# A minibinder for the helical face of an Hpt domain

This site posed a problem of mixed chemistry. Its helices presented leucines, valines and aromatic rings alongside charged and polar side chains, so a binder had to cover nonpolar surface without stranding polar groups away from water. The target was an Hpt domain-containing protein from Desulfobulbus sp., possibly a single domain of it, and the binder was a helical miniprotein of 91 residues. All structures and binding effects here were model predictions, and experiments might show otherwise.

Target sequence: MKGQTYRQTIRDHLASAYLLTEEKIDAVLPAFLDTLLAHMLRLEKNLADNDLEQLAKSGHVLKGALLNLGLHELADMAHAIEQCCATPATVPELPQQVSRLRTEIASFTRQAPRRTKQR

Starting binder: MSEKEIKELEESAEEYIDKMFEEALKLVEEFAEEIKDKDAKEVLRELMKKHGVTPIELMAFVLGFFDFEDEEFKKMGLYLIILASELLDEQ

The two are predicted to dock like this:
């Protein structure tokens, strides 16, 4: 259910901010979701490597991509991760915060196999 | 499908995205330089062919990497999305 709400939010944003038609939104949405997933995986890899500098950078990139798709609540979560990287006392919170963001992103990027459109 | 198989598919998609973004970045840099004296839509068409980047891939790159809080990135990003959308209509 939450994943359907995120997808509808993206679709509404693509139509209003970039004036894309429903047909074009259907055509491009898989590529945008693949891009978000790639950013999320990069964020998780940087956390696993304990590389706080790269984790902050990947958090910043993910925040920007989420904003560009109209997902402001999720962008706030990515921003919080970025801020944690800069605040030593909060660094122990990073695994939980990254896991929370992954759960939200997975709710709308894993809904169906993305086997179409081998561009 | 197992969790391991799902992770392998996601990692393969990540590698494709990284390679495409390398070409899309080169495309955007060349586009910004070449449109100073040329028709922007025709420049973009030629650069897409040169770099093997589709209109859909270019839009994904713009939305995935451009900082729309920066006015210069916003102007270029919207322009590229408009042109890519027009080229998509021609296909």
């Amino acid at each position: 259910m939450k994943g359907q709400t995120y997808r509808q939010t993206i679709r509404d944003h693509l139509a209003s901010a970039y004036l894309l038609t429903e047909e074009k939104i259907d055509a491009v949405l898989p590529a945008f979701l693949d891009t978000l997933l790639a950013h999320m995986l990069r964020l998780e890899k940087n956390l696993a490597d304990n590389d706080l500098e790269q984790l902050a950078k990947s958090g910043h990139v993910l925040k920007g991509a989420l904003l560009n798709l109209g997902l402001h609540e999720l962008a706030d979560m990515a921003h919080a991760i970025e801020q944690c990287c800069a605040t030593p006392a909060t660094v122990p919170e990073l695994p939980q915060q990254v896991s929370r963001l992954r759960t939200e992103i997975a709710s709308f990027t894993r809904q169906a196999p993305r086997r179409t459109k081998q561009r | 499908m197992s969790e391991k198989e799902i992770k392998e598919l996601e990692e393969s998609a990540e590698e494709y995205i990284d390679k495409m973004f390398e070409e899309a970045l080169k495309l955007v840099e060349e586009f910004a330089e070449e449109i100073k004296d040329k028709d922007a839509k025709e420049v973009l068409r030629e650069l897409m062919k040169k770099h093997g980047v589709t209109p859909i891939e270019l839009m994904a790159f713009v939305l995935g990497f451009f900082d729309f809080e920066d006015e210069e990135f916003k102007k270029m990003g919207l322009y590229l999305i408009i042109l890519a959308s027009e080229l998509l209509d021609e296909q």

In the starting model, binder helix 1 ran past target D34 to R42, helix 3 and the following loop lay against target F32, H39 and N68, and helix 4 met target Y18 and K24. Each variant carried one substitution and was compared with the baseline, the best design up to that point.

## The start of helix 1 and the end of helix 3

I6->L, early in binder helix 1, left predicted affinity about the same, and the baseline stood. The isoleucine had only grazed target R110, and the leucine made no lasting contact. Rearranging a nonpolar side chain so far toward the periphery seemed to matter little.

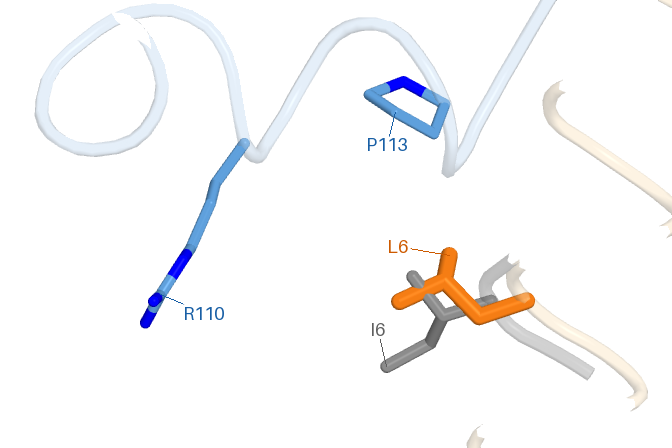
I6->L near target R110 and P113, with the old side chain gray, the new one orange and target residues blue. Throughout, dashed lines are the polar contacts of just the one model drawn; a bond that most other predictions lack is treated as absent in the text.

With F66->S, in the loop after helix 3, predicted affinity decreased sharply. Binder F66 had hydrogen-bonded to target N68 through its backbone, whereas the serine lay against target V61 in a shifted pose. Binder M59 and A60 also came off target F32. Since serine has the same backbone groups, the ring had probably helped hold the loop in position.

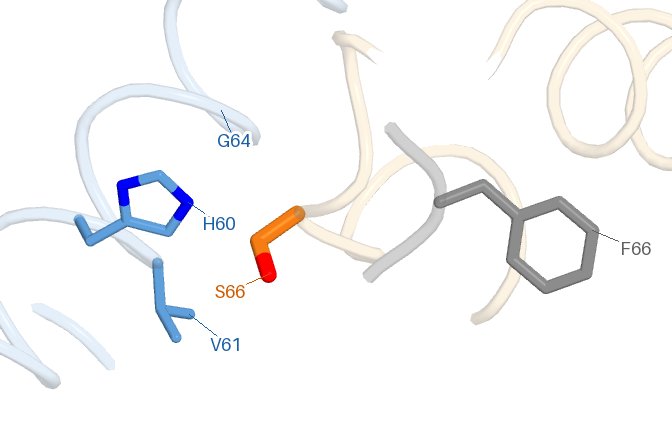
F66->S with target H60, V61 and G64, the old binder overlaid on the new pose.

F65->Y, at the end of helix 3, was predicted to be tolerated, without displacing the baseline. The tyrosine kept the phenylalanine's packing on target H39 and also reached V61. There was apparently room for a hydroxyl, but the added contact brought no net benefit.

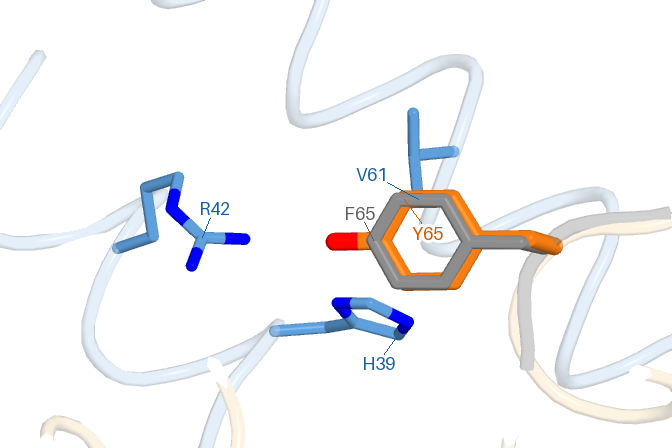
F65->Y beside target H39, R42 and V61.

F66->N came out far behind in the prediction. The backbone hydrogen bond to target N68 disappeared, and the asparagine found no steady partner. The pose moved again, taking binder F65 off target H39 and binder F68 off target Y18. Both small polar replacements thus upset the docking, suggesting that the loop relied on a bulky nonpolar residue here.

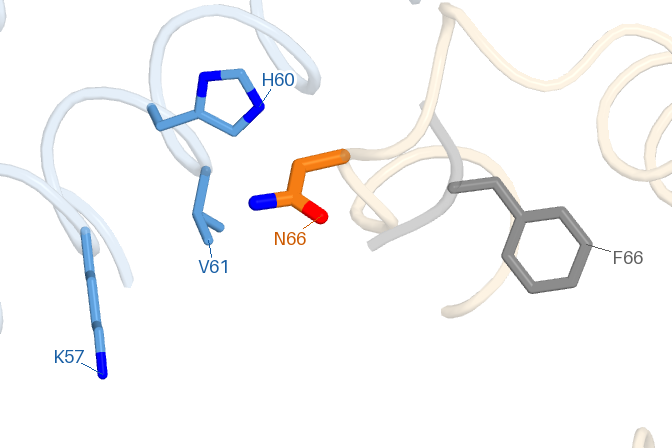
F66->N with target K57, H60 and V61, the old binder overlaid on the new pose.

## Helix 3, its loop and the binder's N-terminus

A60->I, in helix 3, was predicted to be severely damaging. The isoleucine kept the alanine's contacts with target A31 and F32 and added T35, but binder M59 lost target V28 and binder F65 lost target H39. The branched side chain probably acted as a wedge where a methyl group had let the helices lie close.

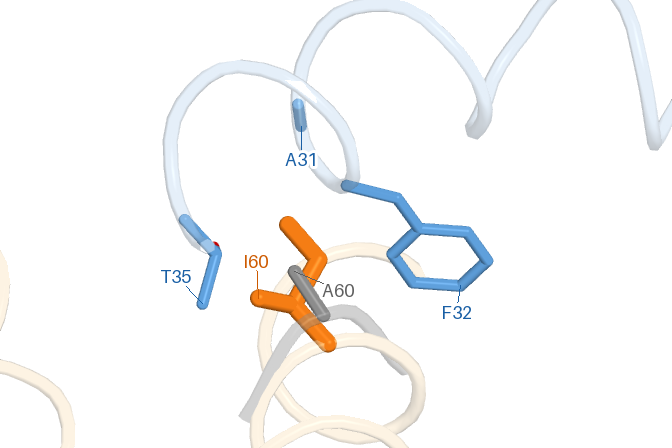
A60->I against target A31, F32 and T35.

F68->Y, in the binder's loop, was predicted to impair binding greatly. The phenylalanine had rested against target Y18 and N68; the tyrosine kept N68 but traded Y18 for L67. Accommodating the hydroxyl may have drawn the ring away from its aromatic partner.

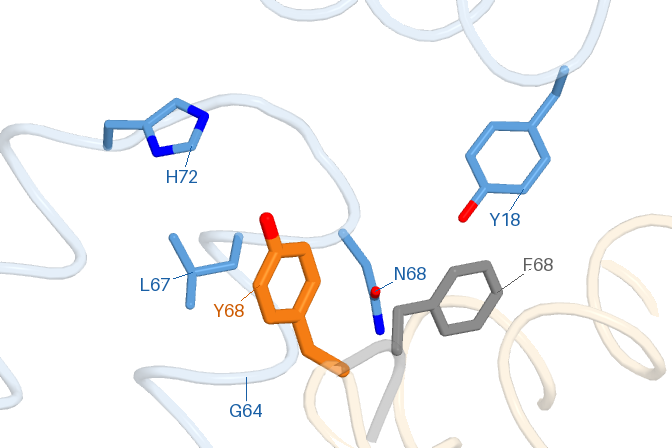
F68->Y among target Y18, G64, L67, N68 and H72.

E3->W, near the binder's N-terminus, came out level in the prediction and was not kept. Neither residue held a contact with the target, so the large ring had nothing there to cover. Binder L63 lost its contact with target L69, which suggested that this loss alone need not be costly.

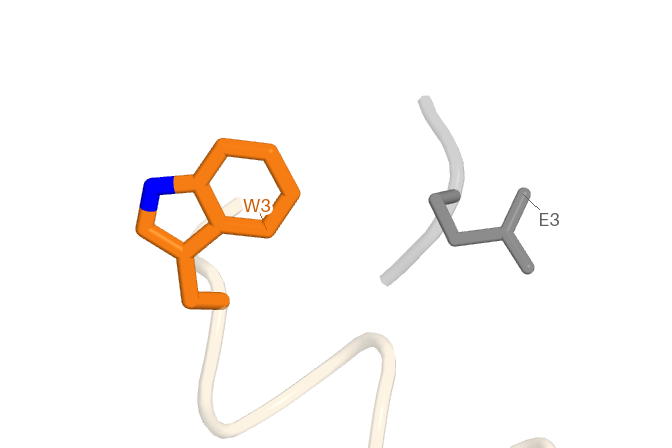
E3->W, with the old binder overlaid on the new pose and no target residue close enough to draw.

For F68->Q, the decrease in predicted affinity was large. The glutamine hydrogen-bonded to target Y18 and N68, and binder E69 gained a salt bridge to target K63, but the packing against Y18 was gone. Tyrosine had lost that same packing, so the position seemed to need a nonpolar ring against Y18. Hydrogen bonds, formed at the price of shedding water, apparently could not replace it.

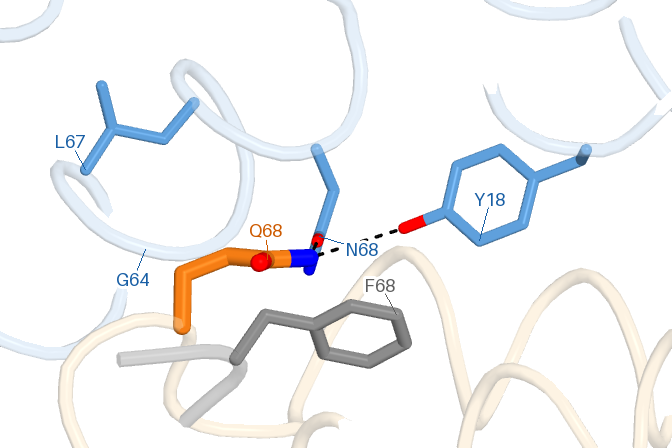
F68->Q among target Y18, G64, L67 and N68.

M59->V, in helix 3, came out behind in the prediction. Methionine had spanned target V28 and F32, while valine reached only V28, and neighboring binder A60 lost F32 as well. The shorter side chain, also less suited to a helix, probably left this nonpolar patch underfilled.

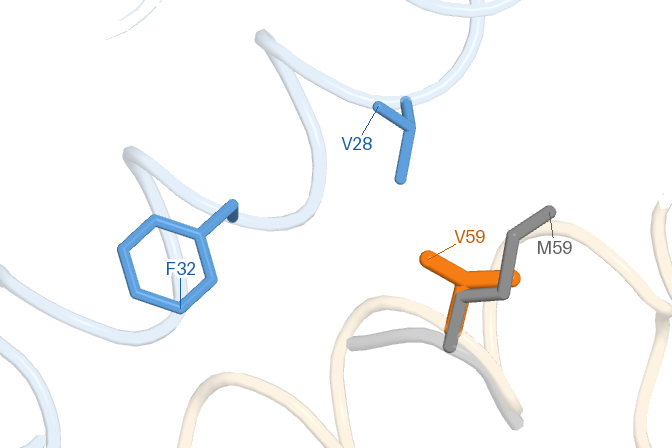
M59->V facing target V28 and F32.

## Helices 1 and 4

D18->Q, in binder helix 1, made no appreciable difference to predicted affinity, so the aspartate stayed. Its salt bridge to target R42 became a hydrogen bond from the glutamine. A neutral polar partner appeared to serve this arginine about as well as a charged one.

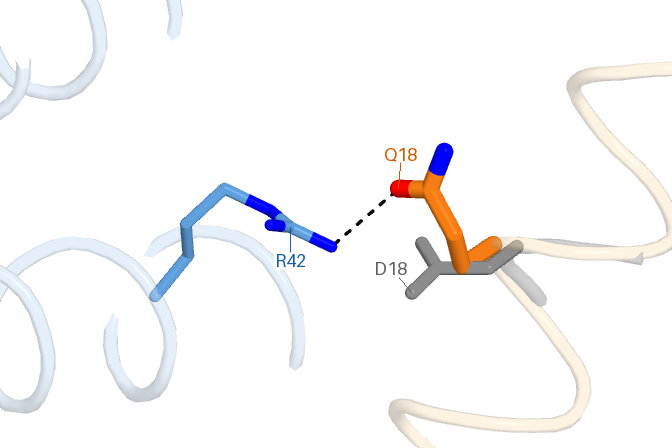
D18->Q opposite target R42.

I81->Y, in helix 4, was predicted to be highly damaging. The isoleucine had packed against target Y18, but the variant could not be placed on the target with confidence. Crowding by the larger ring was plausible, though there were no reliable contacts to test that idea against.

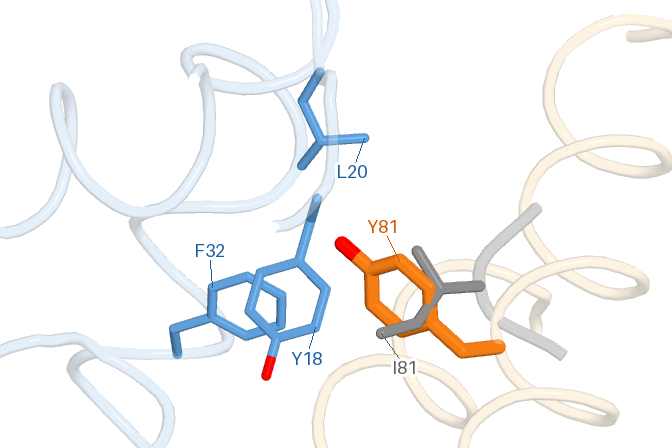
I81->Y near target Y18, L20 and F32.

Predicted affinity held steady with E14->D in helix 1, and the baseline was retained. The glutamate had only brushed target A38, L41 and R42, and the aspartate was similarly tentative with R42 and K45. Shortening a loosely engaged acid seemed to cost nothing.

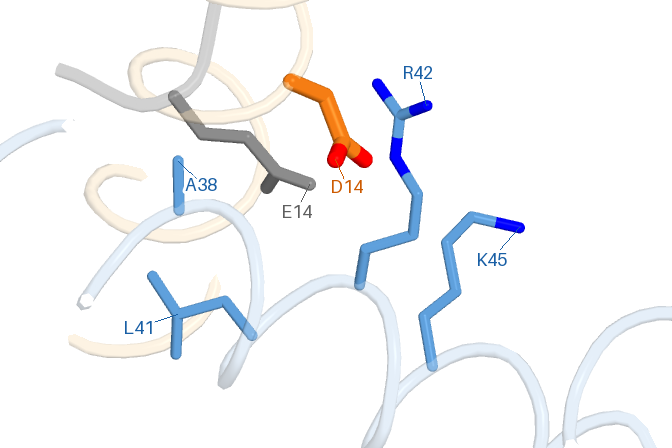
E14->D near target A38, L41, R42 and K45.

A13->L, also in helix 1, was predicted to improve binding and became the new baseline. The alanine had made no steady contact, whereas the leucine packed against target D34 and L37. It probably filled a gap between the helices, covering nonpolar surface that a methyl group could not reach. Binder S85 lost its backbone hydrogen bond to target K24, but the balance remained favorable.

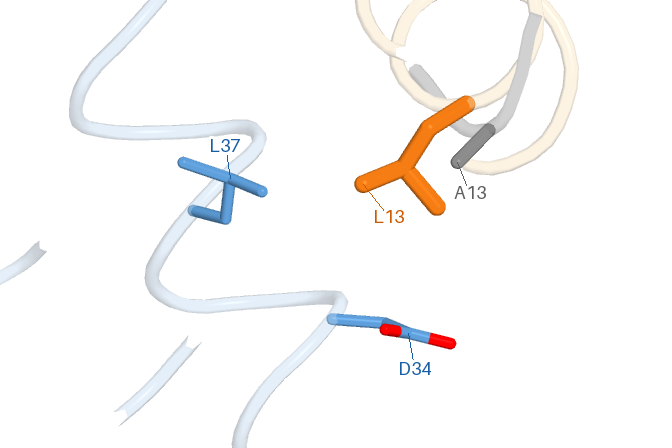
A13->L against target D34 and L37.

## Side chains facing target A27 to H39

I56->W, made in helix 3 of the L13 baseline, sent predicted affinity steeply down. Isoleucine had lain against target A27 and V28; tryptophan kept V28, lost A27 and touched Q118 near the target's C-terminus. The indole was probably too large to settle against the helix, and the return of binder S85's backbone hydrogen bond to target K24 did not compensate.

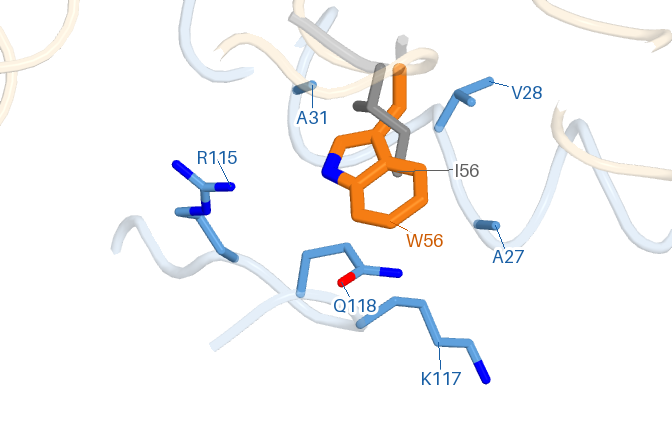
I56->W with target A27, V28, A31, R115, K117 and Q118.

L63->V, further along helix 3, was predicted to be tolerated, though it offered no reason to replace the leucine. Valine gave up side-chain packing on target N68 but preserved the backbone hydrogen bond to it, along with packing on target Y18, F32 and L69. A smaller aliphatic residue apparently still did the essential work.

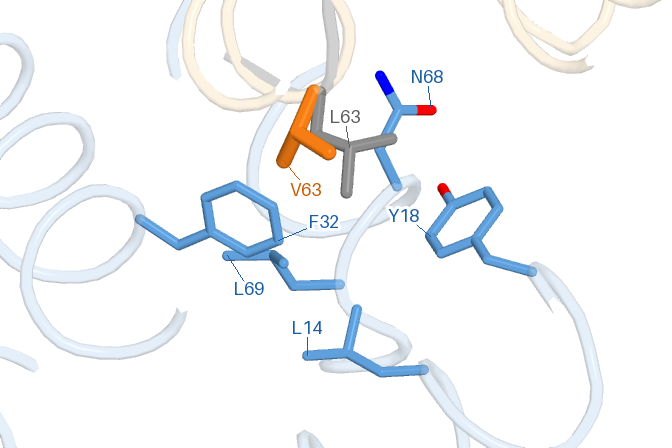
L63->V among target L14, Y18, F32, N68 and L69.

F21->N, in helix 1, was predicted to impair binding. In this baseline the ring covered target T35 and H39, while the asparagine engaged neither, and binder L63 lost its packing on target N68 and L69. The small amide probably lacked the reach and flat surface to do the ring's job.

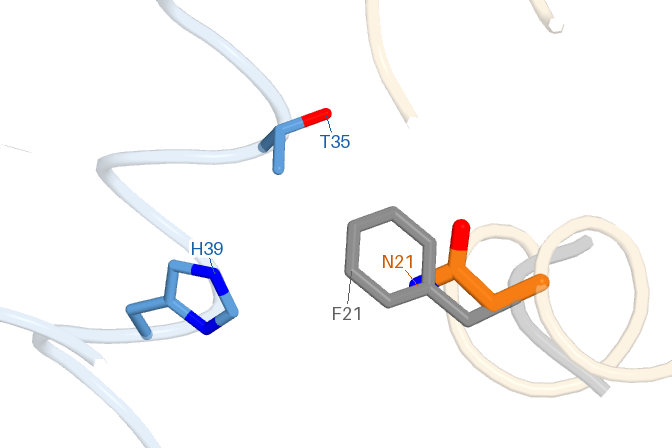
F21->N opposite target T35 and H39.

## Helix 1 opposite target L41

E10->D came out even in the prediction and was not carried forward. The glutamate had packed on target L41 and formed salt bridges to R102 and R110. Aspartate kept L41 and R110, so the link to R102 appeared dispensable in this setting.

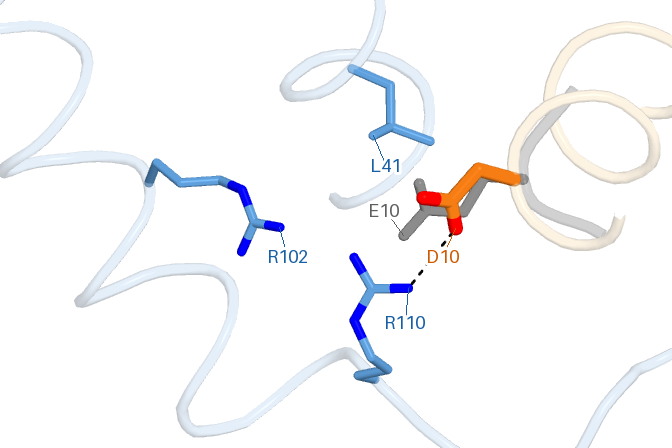
E10->D with target L41, R102 and R110.

With E14->M, predicted affinity increased, and the variant became the baseline. In the L13 background, the glutamate had packed on target L41 and paired with K45. Methionine gave up that salt bridge and packed on both L41 and R42, while binder L13 gained contact with target A38. A flexible nonpolar chain probably suited the leucine and the arginine's hydrocarbon stem better than either acid did, and an exposed ion pair may have been worth little.

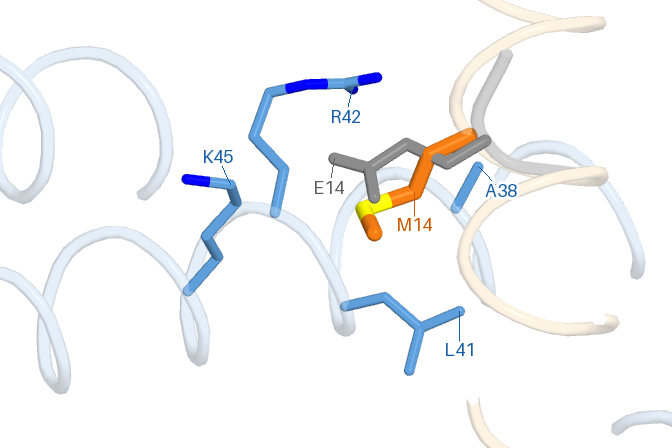
E14->M among target A38, L41, R42 and K45.

E10->D, now alongside L13 and M14, again left predicted affinity essentially unchanged, and the glutamate stayed. Packing on target L41 persisted, while the salt bridge moved from target R102 to R110. Either acid seemed able to find an arginine.

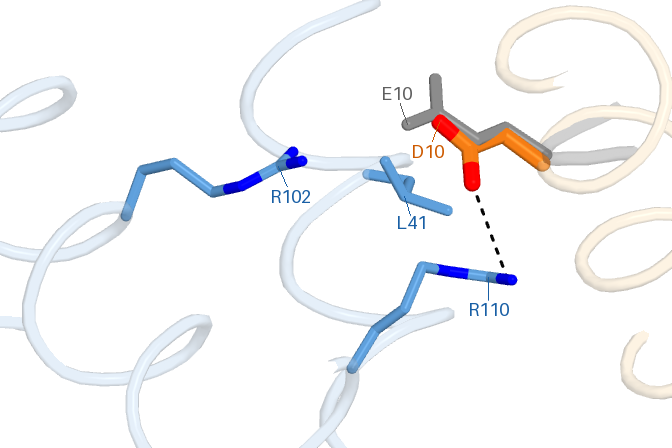
E10->D in the M14 background, with target L41, R102 and R110.

## What this target wants

The best design overall combined A13->L and E14->M. It came out far ahead of the start in the prediction, with a confidently modelled interface.

Final binder: MSEKEIKELEESLMEYIDKMFEEALKLVEEFAEEIKDKDAKEVLRELMKKHGVTPIELMAFVLGFFDFEDEEFKKMGLYLIILASELLDEQ

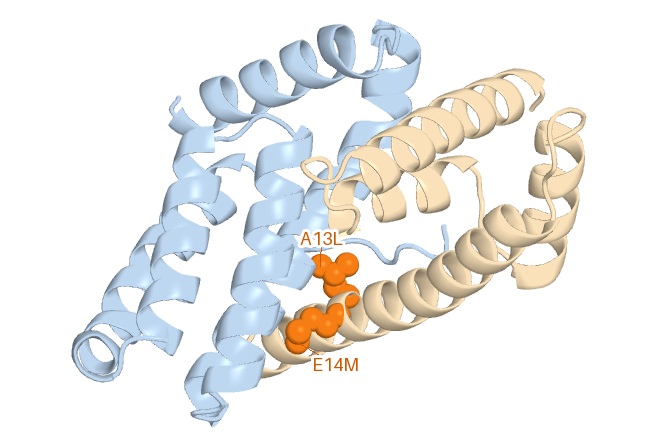
The final complex, with the target pale blue, the binder pale orange and the side chains that differ from the start as orange spheres.

On binder helix 1, the predictions favored substantial nonpolar side chains facing the target's D34 to R42 stretch: leucine at 13, methionine at 14 and the existing phenylalanine at 21. The polar positions were more forgiving, with either acid serving at 10 and aspartate or glutamine at 18. The substitutions at peripheral positions 3 and 6 offered nothing.

Against target Y18, V28 and F32, the predictions favored a close fit of size and shape. That meant binder isoleucines at 56 and 81, a long methionine at 59, a small alanine at 60, and leucine or valine at 63. Binder position 65 accepted phenylalanine or tyrosine against target H39, whereas the loop beside target N68 did best with phenylalanine at both 66 and 68. Binder S85 and D89 supplied polar contacts to target K24, but were never varied.

The changes to avoid, by these predictions, were extra bulk at binder 56, 60 or 81, a short branched residue at 59, and polar replacements at 21, 66 or 68, where even a hydroxyl on F68 was costly. Added contacts paid off where they appeared to fill open space along helix 1 while leaving the existing packing intact.